Mutating a minibinder against a Pseudoalteromonas STAS domain

An arginine, long and positively charged, stands on a helix at one side of the binding site on this STAS domain-containing protein from Pseudoalteromonas. Hydrophobic residues follow it along the helix, and neighbouring loops supply a glutamate and exposed backbone. The binder has 64 residues and three helices. All structures and binding effects here are inferred by computation, and none is measured.

Target sequence: MIGHGKISCTWQSNILHLNVFGPFNVIGVKSAFEELKKQATICSQDTWYRIDVIDEQTLGCPEVMKIIGQTYVWSLENNCQMIAIVCANRVQLSLLNAFIEKSGLNIRAFTNQEEAIATLHNLSTQRG

Starting binder: MAEGLTVEEVRRYFEIQVKNPEFFREHLLGAHRFVQRLAEGSGDPEYAREVLEVLREADEEALR

Here is the predicted structure of the unmutated complex.
Amino acid sequence: MIGHGKISCTWQSNILHLNVFGPFNVIGVKSAFEELKKQATICSQDTWYRIDVIDEQTLGCPEVMKIIGQTYVWSLENNCQMIAIVCANRVQLSLLNAFIEKSGLNIRAFTNQEEAIATLHNLSTQRG
Amino acid sequence: MAEGLTVEEVRRYFEIQVKNPEFFREHLLGAHRFVQRLAEGSGDPEYAREVLEVLREADEEALR
Repeated sequence: MIGHGKISCTWQSNILHLNVFGPFNVIGVKSAFEELKKQATICSQDTWYRIDVIDEQTLGCPEVMKIIGQTYVWSLENNCQMIAIVCANRVQLSLLNAFIEKSGLNIRAFTNQEEAIATLHNLSTQRG
Repeated sequence: MAEGLTVEEVRRYFEIQVKNPEFFREHLLGAHRFVQRLAEGSGDPEYAREVLEVLREADEEALR
């Protein structure tokens, strides 16, 4: 089976920006997880923030969503202070808010990228 | 968020998802159940009926 879906990673200061292109199958999301670990580990930041900008096809089946959740847990356990997710539509926003509420993870979903960036920036400057 | 999702937002979402049903059948079912619960909990019977029709159409399209 061939992997589907990809991410593109860019650092801006201590914020890791992921552009996320669905749809994902299990192989594709596992490959994206390995790329995320590589990018986060290469950067020698003591603390960092993550912002995911997802396209309209990013969310997937429960098995894919479980692995996406594992990427969130991994990041937060490896010095990521907060994750912002910029949704392409309000259905994705509603689905992710339900996931976030159940998980208790330090994640927030947005539909506006500028608002998400501002939120992470304010948190970063509050802690010094 | 307090206003909930419009019928057109739900329709557009599922129109996109059904274009690739091989990868999305279980996601479609999960999203289907989530949206159904949200619509039924809205307290708006006409809205709920319209959303359920969108979900039925998406299910039929995914089976083609």

Each variant mutates the running best, initially the starting binder, and replaces it only if predicted to bind better.

1. Is L63E worth synthesizing for tighter binding? Probably not; predicted binding is about the same. Neither leucine nor glutamate at this position in the binder's third helix makes steady contact with the target, which likely explains the indifference. The mutation is not kept.

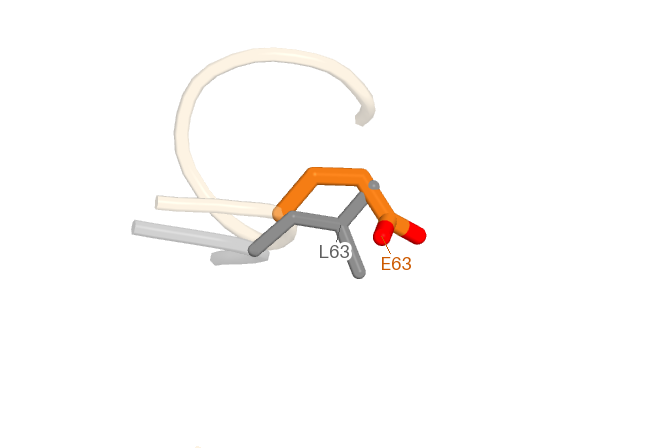
L63E, with no target residue near enough to draw; close-ups show old side chains gray, new ones orange and target residues blue. Only one of the repeated predictions is pictured each time, with dashes for its possible hydrogen bonds; the text counts only contacts that most of the models share.

2. If we swap in Q17R, F24W, H27N and F34E, does the binder hold on differently? Yes, its predicted hold weakens. In the running best, Gln17 and His27 hydrogen-bond to the backbone of target Glu56 and Gly60, respectively. Binder Phe24 rests on target Pro23 and Gly60, and Phe34 on target Ser94, Leu95 and Ala98. The variant has no reliable placement, so no single mutation can be blamed.

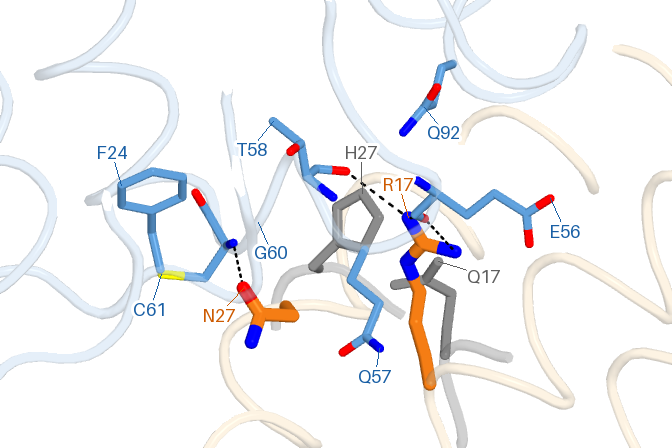
H27N and Q17R with target Glu56, Gln57, Gly60 and Cys61.

3. Can you help me understand the effect of E9A on recognition? Predicted recognition suffers greatly. Glu9, in the binder's first helix, lies against target Arg90 and forms a salt bridge with it. Alanine has neither the charge nor the reach, which probably explains why no dependable pose emerges.

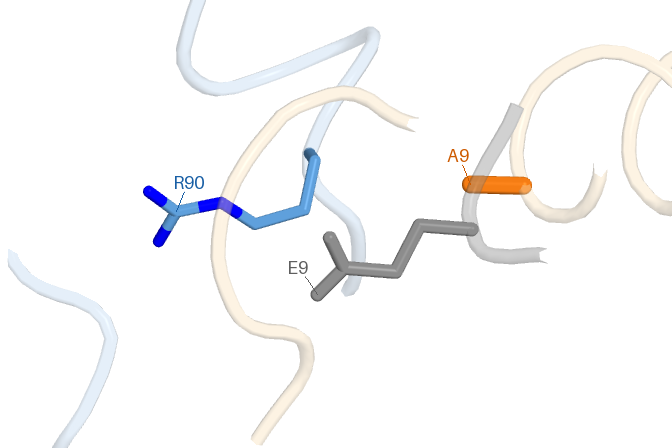
E9A with target Arg90.

4. How does H27L alter the way the binder recognises the target? Recognition is predicted to worsen. His27, in the binder's second helix, sits against target Leu59 and Gly60 and hydrogen-bonds to the Gly60 backbone. Leucine's side chain cannot make that bond, a plausible reason the pose becomes uncertain.

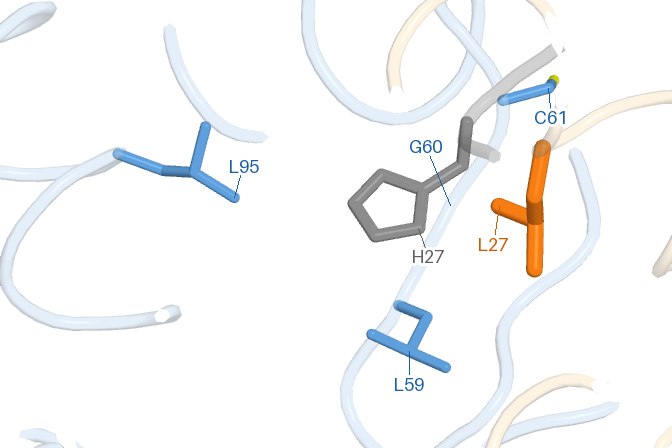
H27L with target Leu59, Gly60, Cys61 and Leu95.

5. Is the Y13K, Q17E, E26Y, F34Y variant worth making? No, it is predicted to bind far worse. Lysine replaces the ring covering target Val91, while glutamate replaces the glutamine bonded to target Glu56 and may repel that acid. The tyrosines add bulk at target Pro62 and Leu95. Without a credible pose, these causes cannot be separated.

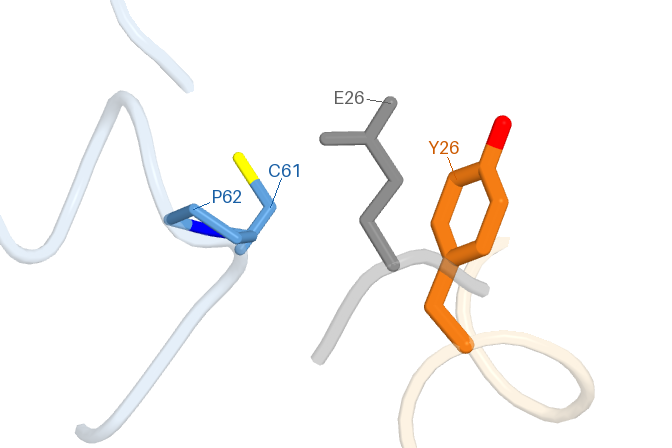
E26Y laid onto the earlier design's pose, with target Cys61 and Pro62.

6. With L5V, E9D, I16M and E26D swapped in, does the hold change? Yes, the modelled hold loosens. Valine shortens the binder's loop residue lying on target Arg90 and Val91, and the aspartates shorten the acids at target Arg90 and Pro62. Methionine puts a more flexible chain beside target Glu56. The placement is too uncertain to show which mutation matters.

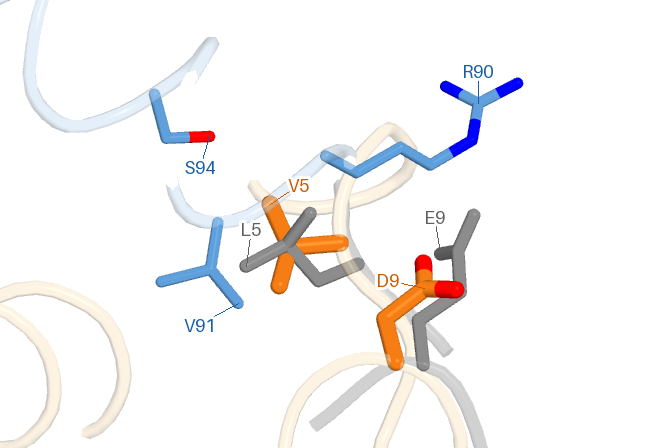
L5V and E9D with target Arg90, Val91 and Ser94.

7. What effect does I16Y have on recognition? Predicted recognition suffers. Ile16, in the binder's first helix, leans on target Glu56. A broad, rigid ring may fit poorly against this loop, although no trustworthy pose is available to show a clash.

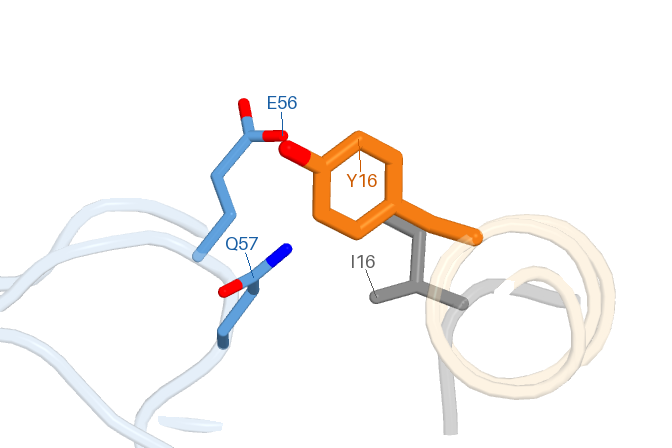
I16Y with target Glu56 and Gln57.

8. How does E9D alone alter recognition? Recognition is predicted to improve, and this variant becomes the running best. Like glutamate, Asp9 lies against target Arg90 and forms a salt bridge, so the contacts do not explain the gain. The shorter acid may have less flexibility to lose on binding. The result suggests that variant 6 suffers from its other mutations or their combination.

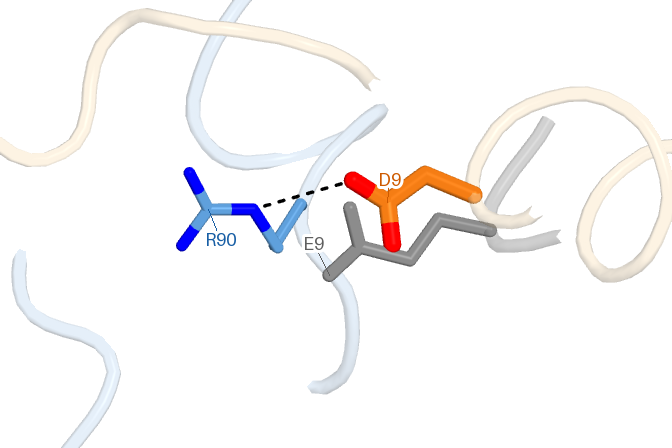
E9D with target Arg90.

9. Does the A2E, D9E, F23M, F34Y variant merit synthesis? No, expected binding is far worse. D9E undoes the previous gain, and A2E adds charge where the binder only grazes target Arg90 and Leu93. F23M removes a ring from target His4, Pro23 and Asn25, while F34Y adds a hydroxyl near target Leu95. No convincing pose remains to apportion the loss.

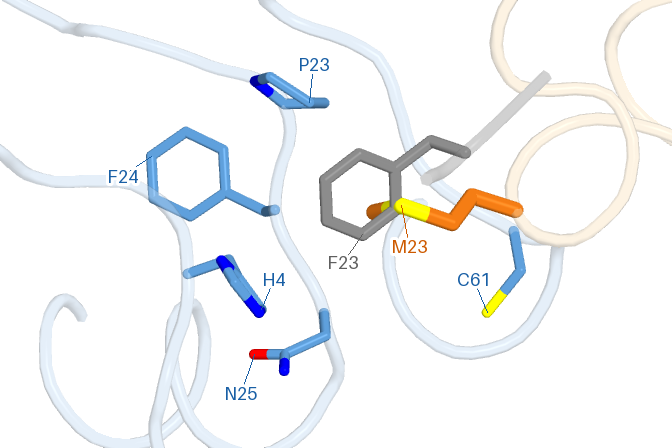
F23M with target His4, Pro23, Phe24 and Asn25.

10. If we introduce G4R, L5F, I16K and F34E, does the binder hold on differently? Yes, it is predicted to hold less well. Binder Arg4 loses glycine's backbone hydrogen bond to target Arg90, and Glu34 keeps target Leu95 but lets go of Ser94 and Ala98. Phe5 preserves leucine's contacts. Lys16 gains a salt bridge with target Glu56 and bonds through its backbone to target Gln57, while binder Val18 and Leu38 reach target Pro23 and Ser94, respectively. The losses apparently outweigh these gains, perhaps partly because two arginines repel.

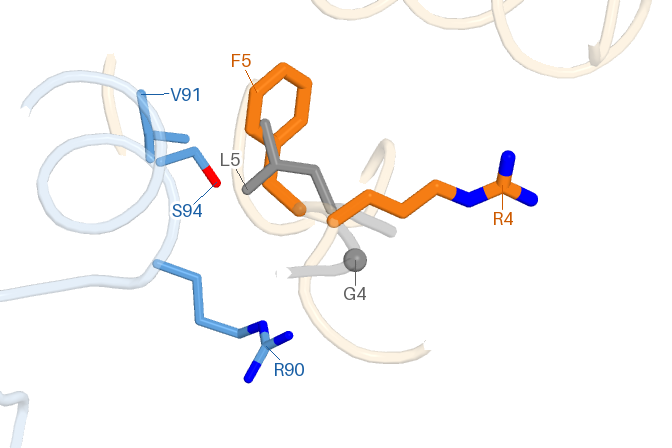
L5F and G4R with target Arg90, Val91 and Ser94.

11. Could you explain what E3M, G4Y, Q17R and E22S do to recognition? Computed recognition falls sharply. Binder Glu3 and Glu22 only brush target Arg90 and His4, respectively, but Gly4 and Gln17 hydrogen-bond to target Arg90 and Glu56. Tyrosine may restrict a loop shape that glycine allows, though the unresolved pose leaves this a guess.

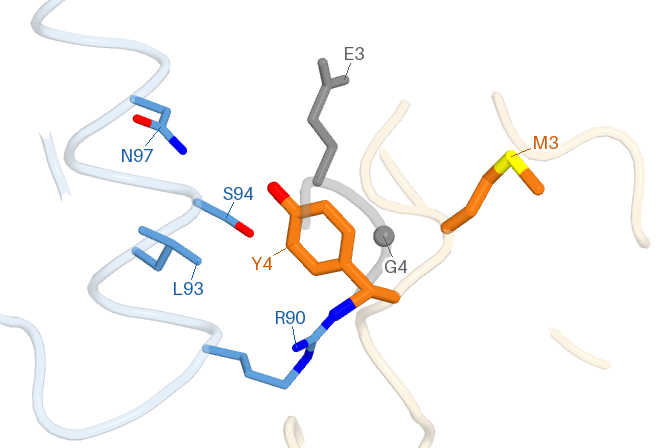
G4Y and E3M with target Arg90, Leu93, Ser94 and Asn97.

12. How do I16K, Q17R, H27S and F34L alter recognition? Predicted recognition becomes much worse, and no pose is reliable. Two positive charges near target Glu56 might seem complementary, but they replace existing packing and hydrogen-bonding partners. Serine and leucine also remove the rings covering target Gly60 and Leu95, which may leave gaps.

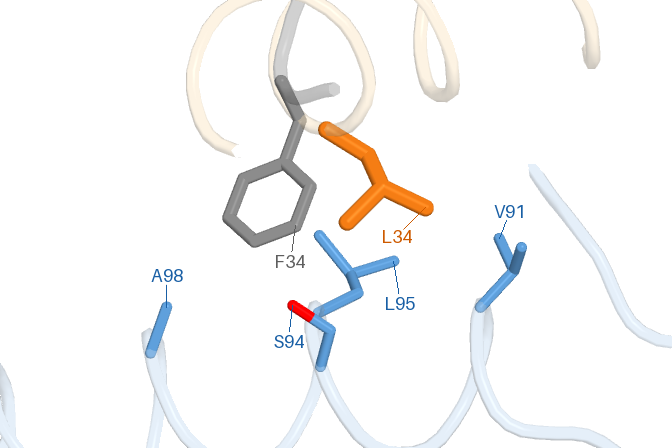
F34L with target Val91, Ser94, Leu95 and Ala98.

13. Is the L5Y, Y13R, E22Q, F23N variant worth synthesizing? No, it is expected to bind far worse. Binder Tyr13 covers target Asn89 and Val91, and Phe23 covers target His4, Pro23 and Asn25. Losing both rings may explain the unsettled pose, but added bulk beside target Arg90 and a lost charge near target His4 could contribute.

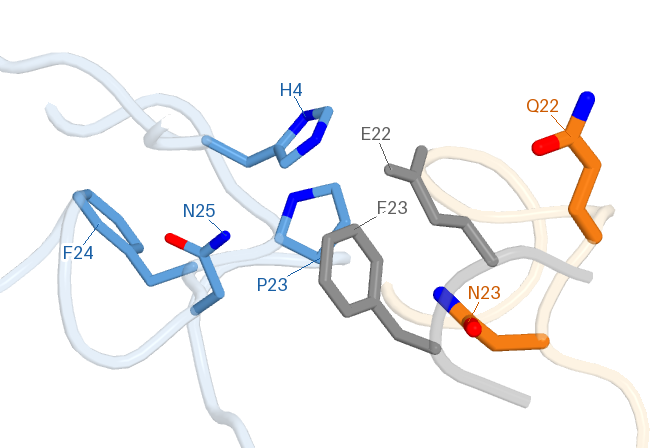
F23N and E22Q laid onto the earlier design's pose, with target His4, Pro23, Phe24 and Asn25.

14. Does swapping in L5Y, Y13V, I16K and Q17Y change the hold? Yes, the predicted hold is much weaker. Binder position 5 grows and position 13 shrinks around target Val91, and both residues contacting target Glu56 change. Lys16 is compatible with a pose in variant 10, so the lack of a firm one here probably involves the other mutations.

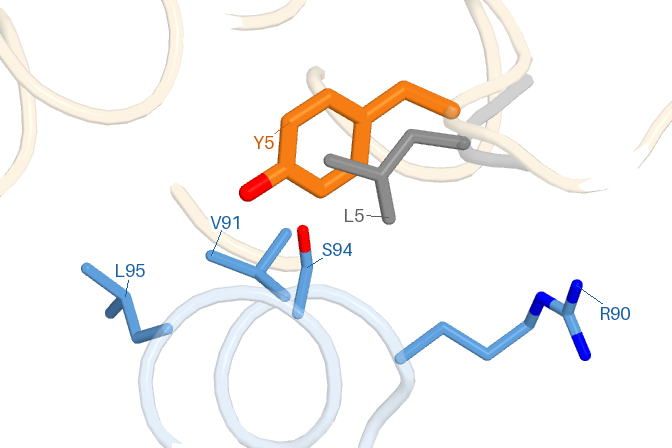
L5Y laid onto the earlier design's pose, with target Arg90, Val91, Ser94 and Leu95.

15. How should I understand the effect of A2G, D9T, E22D and E26Q? Modelled recognition suffers badly, and the placement is doubtful. Binder Ala2, Glu22 and Glu26 make only glancing contacts, whereas Asp9 pairs with target Arg90. Uncharged threonine is the leading suspect, in keeping with E9A, but it is not tested alone.

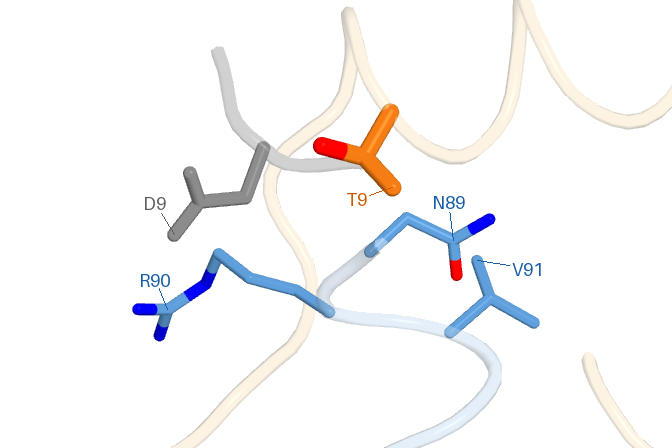
D9T with target Asn89, Arg90 and Val91.

16. How does L52I alter recognition? Recognition is predicted to worsen. Neither residue at this position in the binder's third helix steadily touches the target, so contacts offer no explanation. Isoleucine branches closer to the backbone and may disturb the binder's own packing.

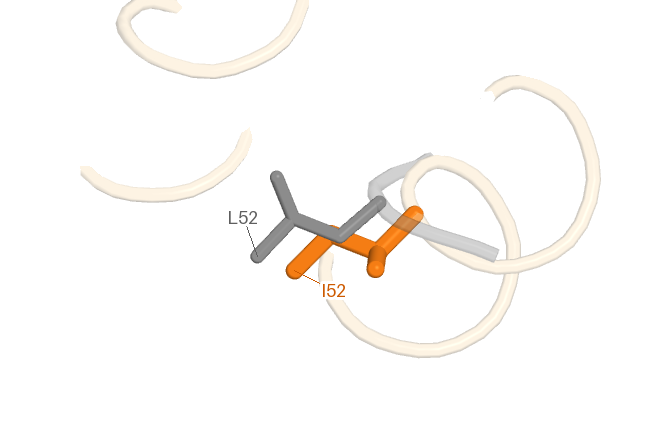
L52I, with no target residue near enough to draw.

17. Is the L5Q, I16L, E22R, E26A variant worth making? No, predicted binding is far worse, with no clear pose. Polar glutamine replaces the leucine resting on target Arg90, Val91 and Ser94, perhaps weakening hydrophobic packing. I16L also reshapes the contact with target Glu56, and the other mutations remove acids from the interface rim.

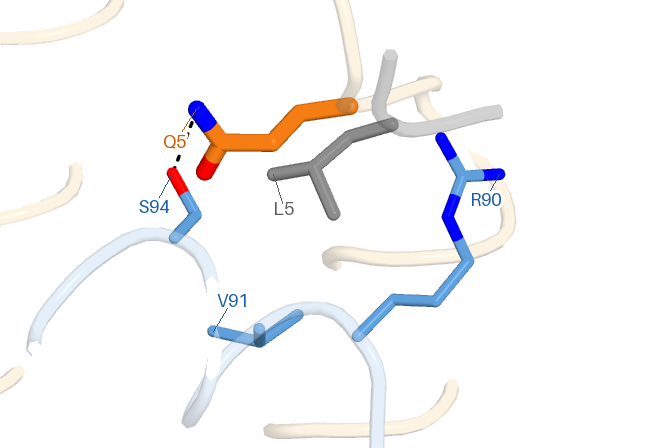
L5Q with target Arg90, Val91 and Ser94.

18. If we swap in P21K, F24Y, H27D and E46D, does the hold change? Yes, it is predicted to weaken greatly. Of these binder residues, only His27 steadily contacts the target in the running best, at Gly60. Aspartate may be unwelcome beside backbone carbonyls there, and losing Pro21 could alter the start of the second helix. No dependable pose settles the matter.

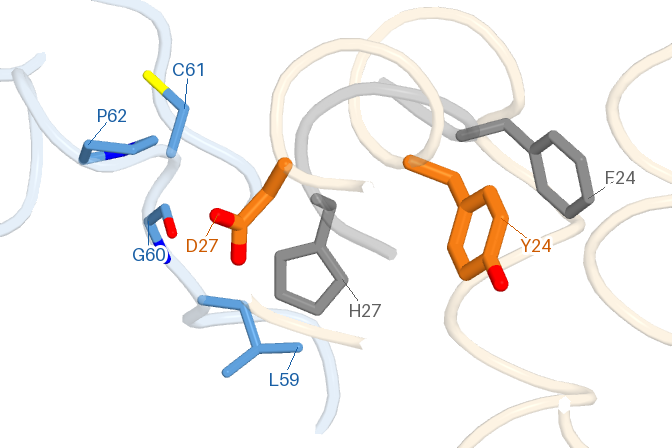
H27D and F24Y with target Leu59, Gly60, Cys61 and Pro62.

19. What do L5I, F24Y, F34H and G41S do to recognition? Predicted recognition improves greatly, making this the running best. Where binder Phe24 has no steady contact, Tyr24 lies against target Pro23, Gln57, Leu59 and Gly60 and hydrogen-bonds to the Gln57 backbone. His34 gives up target Ala98 but keeps Ser94 and Leu95, adding a hydrogen bond to Ser94. Ile5 touches only target Arg90, and Ser41, like glycine, makes no steady contact. Elsewhere, binder Glu3 bonds to target Ser94, Arg12 forms a salt bridge with target Glu56, and the Asp9 backbone bonds to target Asn89. Binder Gly4 and Asp9 both lose their hold on Arg90, salt bridge included. The new polar contacts plausibly drive the gain, but no mutation is isolated, and F24Y also appears in variant 18.

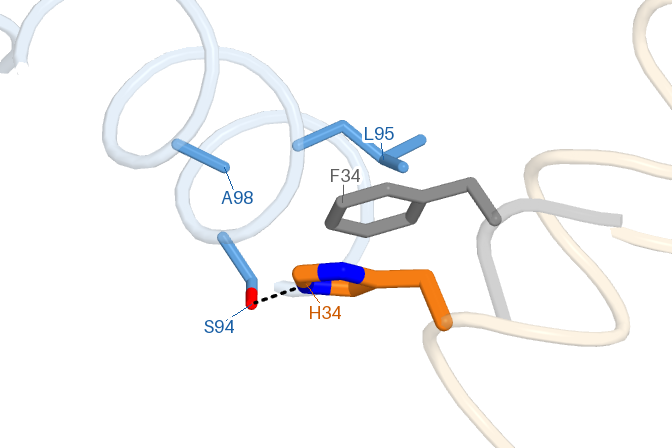
F34H with target Ser94, Leu95 and Ala98.

The best design overall is variant 19, carrying L5I, E9D, F24Y, F34H and G41S. Its interface is modelled with confidence, and it is predicted to bind far better than the start.

Final binder: MAEGITVEDVRRYFEIQVKNPEFYREHLLGAHRHVQRLAESSGDPEYAREVLEVLREADEEALR

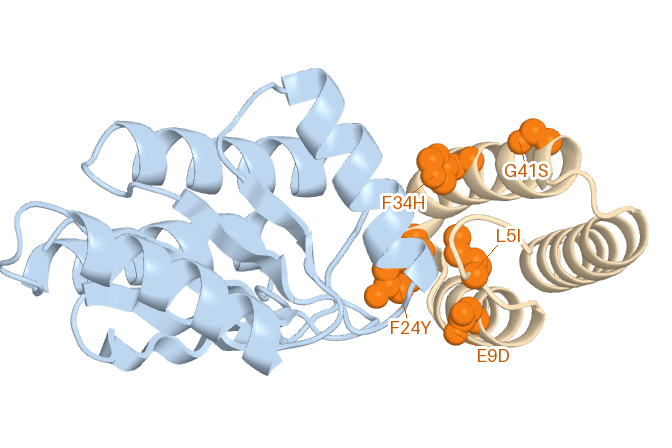
The final complex, with the target pale blue, the binder pale orange and side chains that differ from the start as orange spheres.

Against this target, the predictions favor rings that both cover surface and hydrogen-bond: binder Tyr24 and His27 along the loop from target Gln57 to Gly60, and His34 at target Ser94. They favor nonpolar cover for the target's Val91 and Leu95, with binder Tyr13 over both and Ala31 on Leu95, along with Phe23 on target His4, Pro23 and Phe24. Target Glu56 is met by a positive Arg12 and a compact Ile16, and target Arg90 by an aliphatic Ile5. At binder position 9 the predictions favor aspartate, although its salt bridge does not persist in the final model.

Single mutations argue against alanine at binder position 9, tyrosine at 16, leucine at 27 and isoleucine at 52. Evidence from combined mutations is less certain, but it discourages removing the rings at 13 and 23 or placing bulky residues at 4.